# Redesigning a minibinder for a DUF3368 domain-containing protein

The target was a DUF3368 domain-containing protein, possibly just one domain of it. Its binding site spanned helices and loops, mixing hydrophobic side chains with charged and polar ones.

Target sequence: MHRIIICDTSCFIILSKIGELDILQKLYGEIITTPDIAEEFGEILPDWVNIKSAESQNTQRILETQIDKGESSAIALALEVANSTLILDDFKARKIAQNLGLVFTGTIGIIIKAKLNGVIPSIKPFLEKIKATDFRISFEIEIQALKEAGE

Starting minibinder, 68 residues: NKEEEKELKEREIEKIKEFFKKNGEEKVFEVFEYNLKKLDYEDLKDIYEDFKKNGGNPEERLFKLLVR

Computed backbone of the complex, before any changes:
């Protein structure tokens, strides 16, 4: 069974800023996001990104008391899908996903996975470009990411 | 206020640091210190309580929770 990938705003922003948005397509084929995330991102998303929303709005409204609307919409959708992985970078959203038993990763996680799956030859160029953005990573985290990528 | 929030955060970060020092895991704190400092007080408190309640490999848990 193919796992459904639900992508949050931060991953779209980070990968777009470094010119590497297509890594999502190369790694997963098609990506799902929500209307709220598409609106927050504010740019035209590629045709391999499918927009879908959760049927129940109550779950999203409850989550919005703790996290932003985009993250809430992604988690609400993930709760309605049998096999999903969320791409979330915000700690509070990741903690909620964890407490709900949902599977998640983040932008650094998908870059590591792309390297391990042979989609990209190295994570180093990606990390260098990310360090030039507002999504800064510490030297220690960079070392750990390289280690996990087998570099 | 803003100054009180900063002080609460710094106190909670110090509690997390001392937790790792007591367990001989100072290096784990150093790896994640930057990312921990970006969190608000409630998140830092949740992390501290989680580590008090649970065992396992804190380096792998923090990397998965904060980064990966």
């Amino acid at each position: 069974m193919h796992r459904i990938i639900i992508c949050d705003t931060s991953c779209f922003i980070i990968l777009s800023k470094i010119g590497e948005l297509d890594i999502l397509q190369k790694l997963y084929g098609e990506i799902i996001t929500t209307p709220d995330i598409a609106e927050e991102f504010g740019e035209i998303l590629p045709d391999w990104v499918n927009i879908k929303s959760a049927e129940s709005q109550n779950t999203q409204r409850i989550l919005e008391t703790q996290i932003d609307k985009g993250e809430s919409s992604a988690i609400a959708l993930a709760l309605e899908v049998a096999n999903s992985t969320l791409i979330l970078d915000d700690f509070k959203a990741r903690k909620i996903a964890q407490n709900l038993g949902l599977v998640f990763t983040g932008t650094i996680g998908i870059i590591i996975k792309a390297k391990l799956n042979g989609v990209i030859p190295s994570i180093k160029p990606f990390l260098e470009k990310i360090k030039a953005t507002d999504f800064r990573i510490s030297f220690e985290i960079e070392i750990q990411a390289l280690k996990e990528a087998g570099e | 206020n803003k100054e009180e929030e900063k002080e609460l955060k710094e106190r909670e970060i110090e509690k997390i640091k001392e937790f790792f020092k007591k367990n001989g895991e100072e290096k784990v704190f150093e790896v994640f210190e930057y990312n921990l400092k970006k969190l608000d007080y409630e998140d830092l408190k949740d992390i501290y309580e989680d580590f008090k309640k649970n065992g396992g490999n804190p380096e792998e848990r923090l990397f998965k929770l904060l980064v990966r």

On the target, F91 lay among the basic K92, R94 and K95, while I108, I112 and I141 offered a hydrophobic surface near E140, Q144 and E148. The binder met this site with its second, third and fourth helices and adjoining loops. Here, residues numbered up to 68 are the binder's, and higher numbers are the target's.

A script chose the changes, and each variant was compared with the template, meaning the best design so far. Every structure and every shift in binding below was predicted by computation rather than measured.

## F to Y at position 32, L to F at position 66

Changing F to Y at position 32 and L to F at position 66 increased predicted affinity. Y32, in the second helix, still rested against the target's I141, and F66, in the fourth, against F91. The binder's F63 gained contact with I141, while I47 lost F91. Pairing two aromatic rings at F91 may have helped, but neither change was tried alone. This variant became the template.

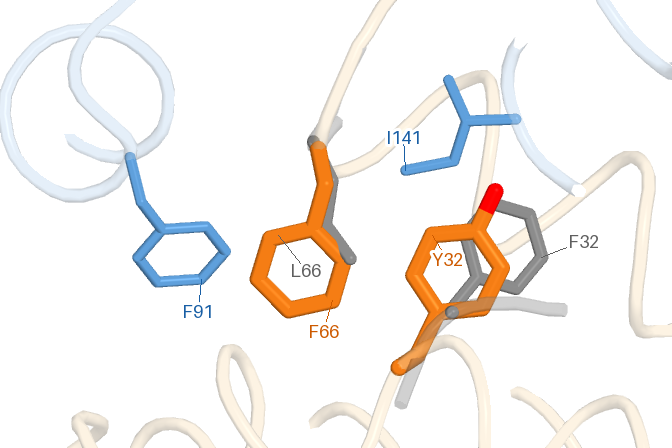
L to F at position 66 and F to Y at position 32, with old side chains gray, new ones orange, and target residues F91 and I141 blue. Only one of the repeated predictions is pictured each time, with dashes for its possible hydrogen bonds; the discussion ignores those that don't recur across predictions.

## L to I at position 65, V to F at position 67

With L to I at position 65 and V to F at position 67, the variant outperformed the template in silico. Both fourth-helix positions kept their target partners: I65 touched F91 and hydrogen-bonded through its backbone to R94, and F67 lay against I108 and I141. I47 also regained F91. The larger ring plausibly filled the space beside the target's isoleucines better than valine. Both changes were carried forward.

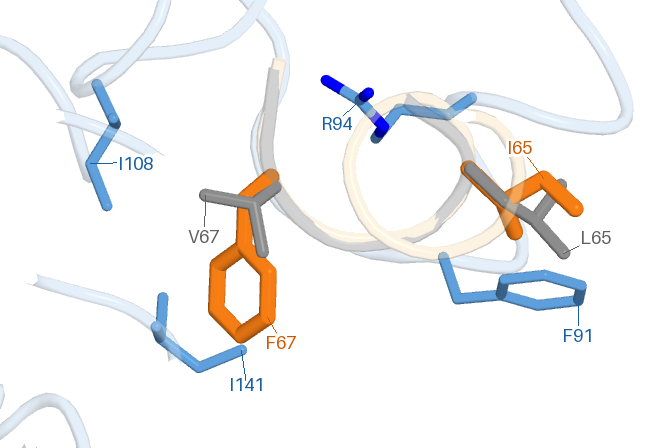
V to F at position 67 and L to I at position 65, with target residues F91, R94, I108 and I141.

## V to I at position 31, F to R at position 66

Predicted affinity decreased sharply with V to I at position 31 and F to R at position 66. V31 had touched the target's E140 and I141, and F66 had touched F91, but the variant could not be placed reliably. Arginine may be a poor partner for an aromatic ring surrounded by positive charges. The template stood.

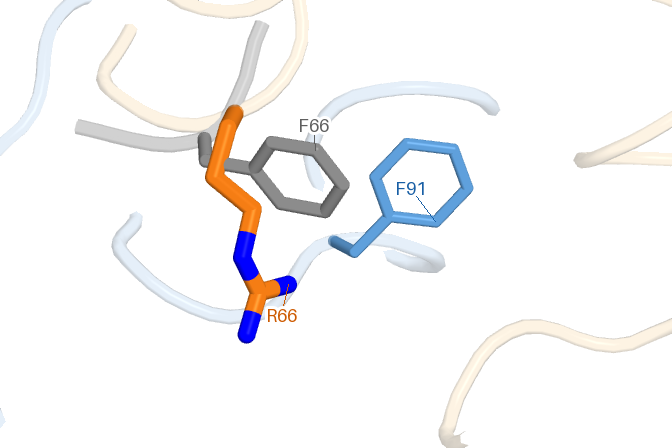
F to R at position 66, overlaid on the template's pose beside the target's F91.

## K to E at position 45, K to R at position 64

The combination of K to E at position 45 and K to R at position 64 was predicted to be tolerated, leaving binding about level. Position 45, in the third helix, had no lasting target contact either way. Position 64 bonded to the target's R94 through its backbone, which arginine preserved. R68 picked up a contact with I112, but the variant was not adopted.

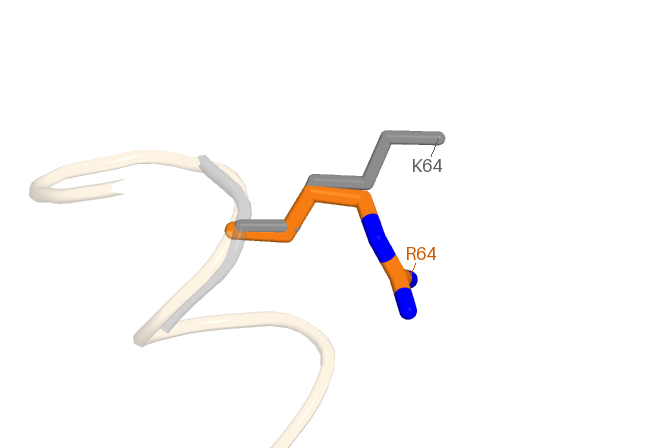
K to R at position 64, with no target residue near enough to draw.

## F to M at position 63, F to L at position 66

Changing F to M at position 63 and F to L at position 66 was predicted to be severely damaging. No dependable binding arrangement emerged. From the fourth helix, F63 had reached the target's I112, I141, Q144, A145 and E148. Since leucine at 66 had been workable in the starting design, losing the F63 ring is the likelier cause. Both changes were dropped.

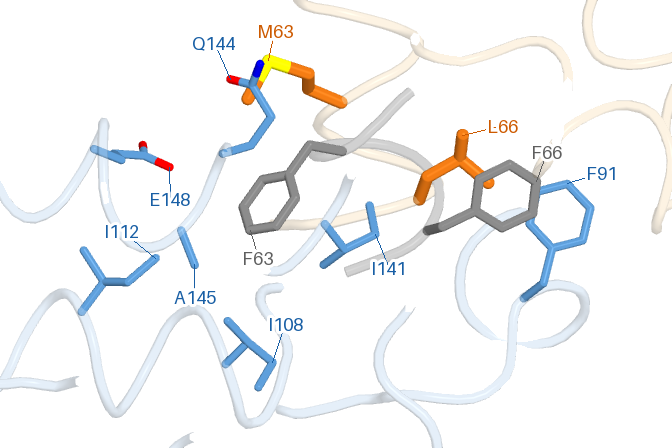
F to M at position 63 and F to L at position 66, with target residues including F91, I112 and I141.

## D to L at position 40, F to M at position 67

A variant carrying D to L at position 40 and F to M at position 67 greatly underperformed in silico and was set aside. Leucine removed the salt bridge from the binder's loop to the target's K92, and M67 kept I141 but lost I108. D43 also lost its bridge to K92, and Y32 its contact with I141. Both charge pairing and hydrophobic fit appear to have suffered.

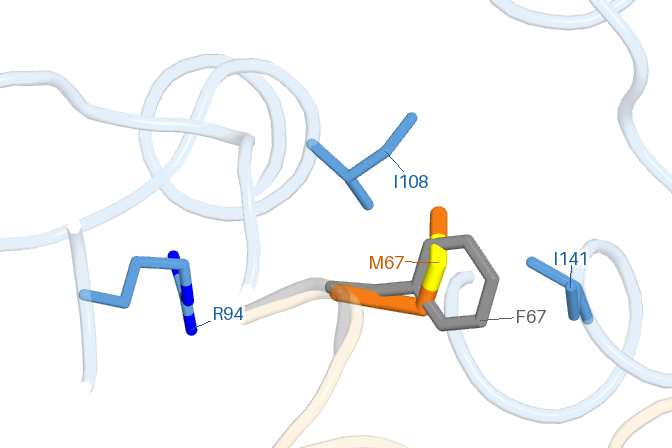
F to M at position 67, with target residues R94, I108 and I141.

## E to K at position 60, F to P at position 63

Together, E to K at position 60 and F to P at position 63 decreased predicted affinity steeply. The model found no convincing complex. E60 had only grazed the target's Q144, so suspicion falls on proline, which removes the broad F63 contact and tends to disrupt helices. Neither change was kept.

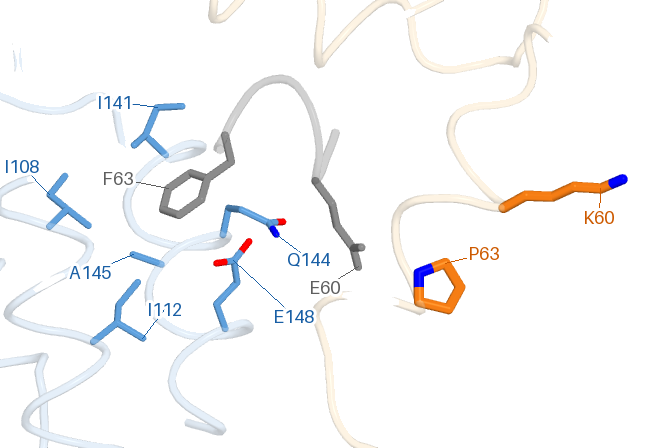
F to P at position 63 and E to K at position 60, overlaid on the template's pose near the target's I112, I141, Q144 and E148.

## D to E at position 46, R to A at position 68

Changing D to E at position 46 and R to A at position 68 was predicted to be damaging. E46 preserved the third helix's salt bridge to the target's K95. At the binder's end, A68 retained backbone hydrogen bonds to T105 and G106 but gave up both packing and a salt bridge with E148. Alanine was probably too short to reach that residue. The template was retained.

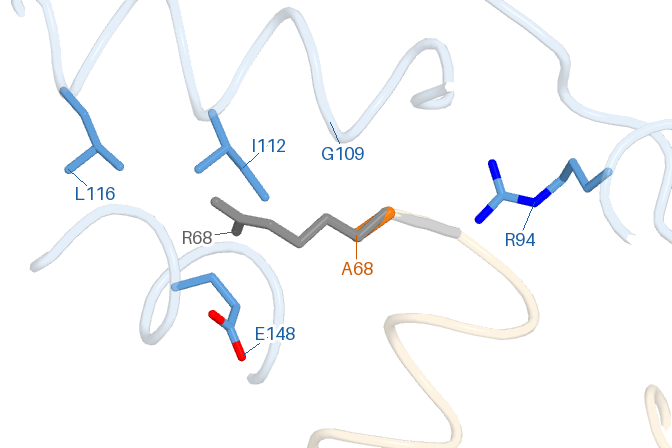
R to A at position 68, with target residues including R94, I112 and E148.

## D to E at position 40, F to M at position 63

With D to E at position 40 and F to M at position 63, the design underperformed by a wide margin in silico and was discarded. Its position on the target was uncertain. Glutamate conserved the charge that had paired with K92, whereas methionine again replaced the ring lying across I112 and I141. The recurrence suggests that a flexible hydrophobic chain cannot stand in for F63.

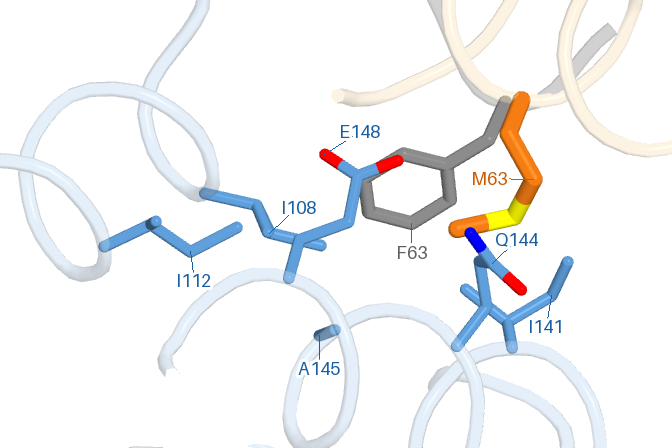
F to M at position 63, overlaid on the template's pose near the target's I112, I141 and A145.

## D to G at position 40, I to R at position 47

A large decrease in predicted affinity followed D to G at position 40 and I to R at position 47. There was no trustworthy complex to inspect. Glycine could not replace D40's salt bridge to the target's K92, and arginine put a positive charge where I47 had met F91. Either could have been responsible, and neither was kept.

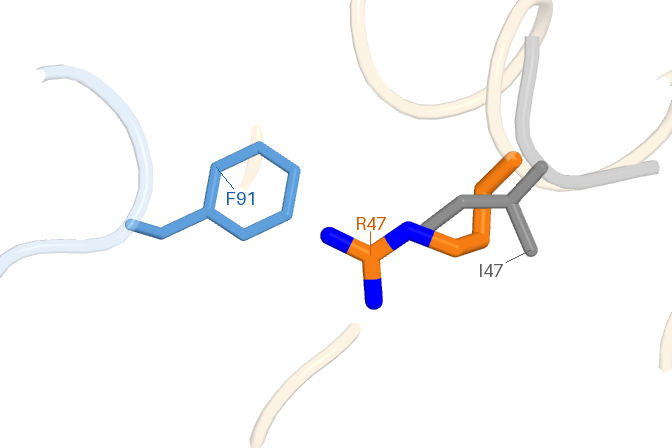
I to R at position 47, overlaid on the template's pose beside the target's F91.

## F to E at position 67, R to N at position 68

The pairing of F to E at position 67 with R to N at position 68 was predicted to be highly damaging. F67 had covered the target's I108 and I141, and R68 had reached E148, but the variant had no reliable placement. Burying a carboxylate against isoleucines is costly, which may explain much of the loss. The template stayed.

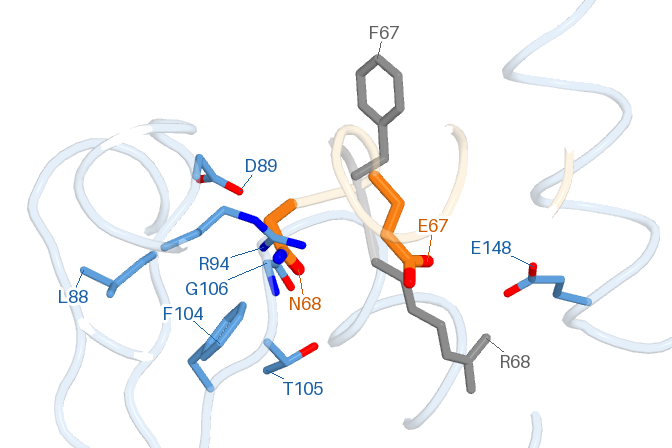
F to E at position 67 and R to N at position 68, overlaid on the template's pose near the target's R94, T105, G106 and E148.

## D to Y at position 43, F to R at position 63

Predicted affinity fell far below the template's with D to Y at position 43 and F to R at position 63. The binding geometry was unresolved. Tyrosine removed the charge that had paired with the target's K92 and K95, while arginine brought charge to the largely hydrophobic seat of F63. Both were plausibly harmful, and both were dropped.

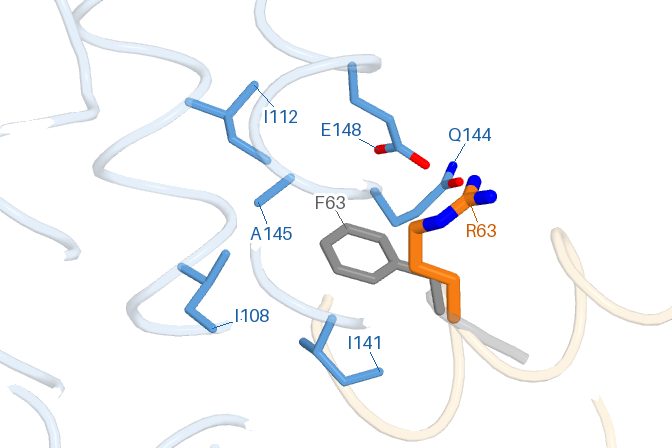
F to R at position 63, overlaid on the template's pose near the target's I112, I141 and E148.

## I to V at position 65, F to D at position 67

The variant with I to V at position 65 and F to D at position 67 underperformed heavily in silico and was not kept. No credible pose was found. Valine trimmed a side chain that had touched the target's F91, but the stronger suspect is aspartate, another acid where F67 had met I108 and I141.

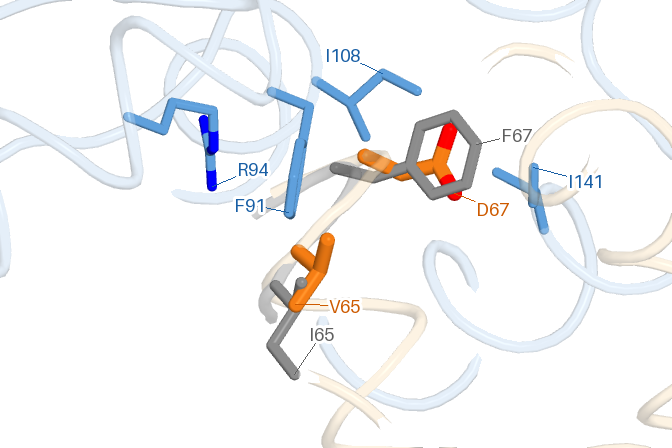
F to D at position 67 and I to V at position 65, with target residues F91, R94, I108 and I141.

## V to G at position 31, N to W at position 35

Changing V to G at position 31 and N to W at position 35 was predicted to be strongly advantageous. N35, in the second helix, had lacked a stable partner. Tryptophan lay against the target's loop residues F135 and R136 and hydrogen-bonded to the R136 backbone. G31 traded valine's contacts with E140 and I141 for a backbone hydrogen bond to S138.

Elsewhere, F63 gained I108, and F67 gained F135 and a backbone bond with G109. Glycine may have let the helix settle closer while tryptophan extended the interface, though their contributions cannot be separated. This variant became the template.

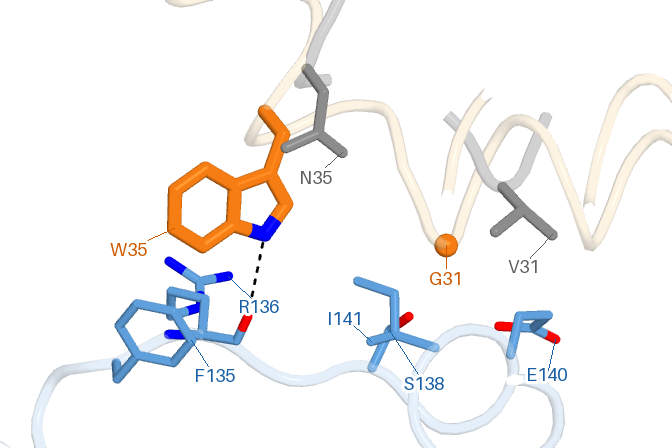
V to G at position 31 and N to W at position 35, with target residues F135, R136, S138, E140 and I141.

## E to N at position 59, R to L at position 68

With E to N at position 59 and R to L at position 68, predicted affinity increased. E59, in the fourth helix, had only brushed the target's E140 and Q144. Asparagine nestled against both and hydrogen-bonded to the side chain and backbone of E140, perhaps also easing repulsion between acids. L68 lost arginine's salt bridge to E148 and the backbone bond to R94, but leaned on E148, suggesting that packing there can suffice without charge. Both changes entered the template.

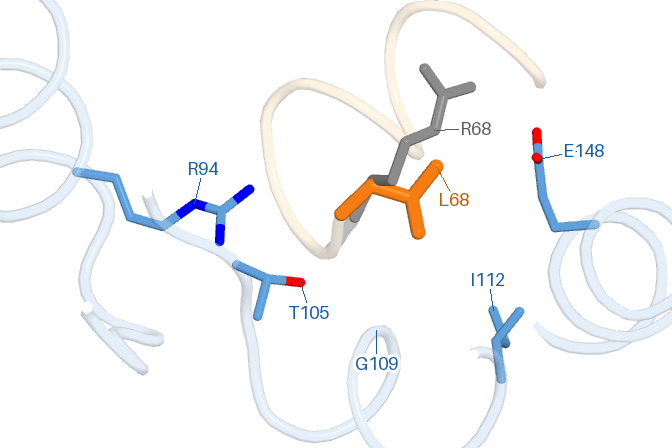
R to L at position 68, with target residues including R94, I112 and E148.

## Y to W at position 34, F to W at position 67

Introducing Y to W at position 34 and F to W at position 67 greatly decreased predicted affinity. Both positions kept their target partners, R136 for the first and I108, G109, F135 and I141 for the second. However, W35 lost F135 and its bond to R136, and N59 lost its bond to the E140 backbone. The bulkier rings may have displaced other parts of the interface. The variant was discarded.

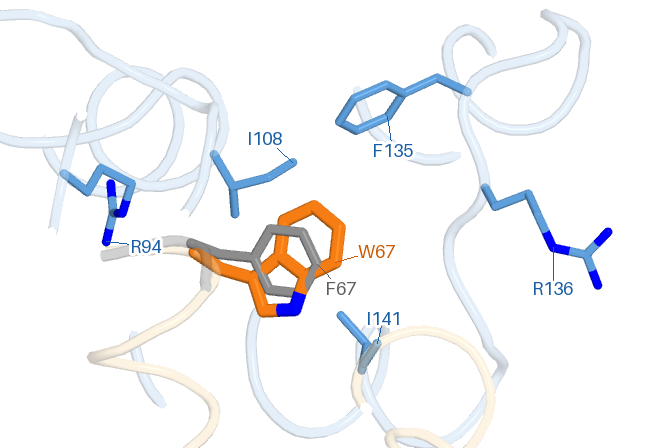
F to W at position 67, with target residues including I108, F135, R136 and I141.

## I to F at position 47, F to Y at position 66

Changing I to F at position 47 and F to Y at position 66 was predicted to be very damaging. F47 only skimmed the target's F91, where isoleucine had sat firmly, while Y66 kept F91 and added K95. Farther away, N59 lost Q144 and a hydrogen bond to E140, and L68 lost E148. Crowding around F91 may have shifted the fourth helix. Neither change was adopted.

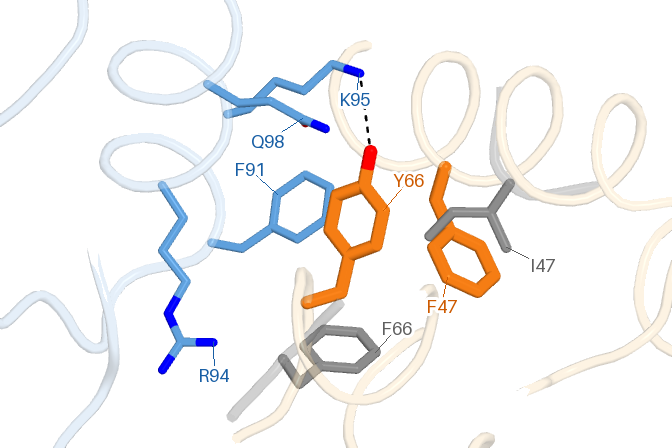
F to Y at position 66 and I to F at position 47, with target residues F91, R94, K95 and Q98.

## The resulting design and what the target wants

The best design carried G31, Y32, W35, N59, I65, F66, F67 and L68. It far outperformed the start in silico, with a confidently predicted interface.

Final sequence: NKEEEKELKEREIEKIKEFFKKNGEEKVFEGYEYWLKKLDYEDLKDIYEDFKKNGGNPNERLFKIFFL

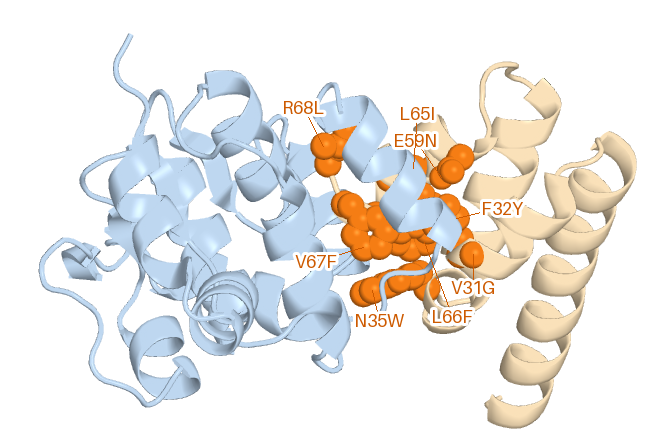
The final complex, with the target pale blue, the binder pale orange and side chains that differ from the start as orange spheres.

Because changes came in pairs, preferences at single positions remain inferences. The predictions favored phenylalanine at binder positions 63 and 67, covering the surface formed by the target's I108, I112 and I141. Around the target's F91 they favored hydrophobic L39, I47, I65 and F66, with acids at 40, 43 and 46 facing K92 and K95. Glycine at 31 with tryptophan at 35 suited the target's loop from F135 to S138. A neutral hydrogen-bonding residue at 59 was favored along with a side chain at 68 long enough to rest on E148.

The predictions disfavored variants that put charge at binder positions 47, 63, 66 or 67, methionine in place of F63 or F67, or proline at 63, as well as those that removed the acids facing K92. They also argued against enlarging side chains that already fitted, as with tryptophans at 34 and 67, or phenylalanine at 47 with tyrosine at 66.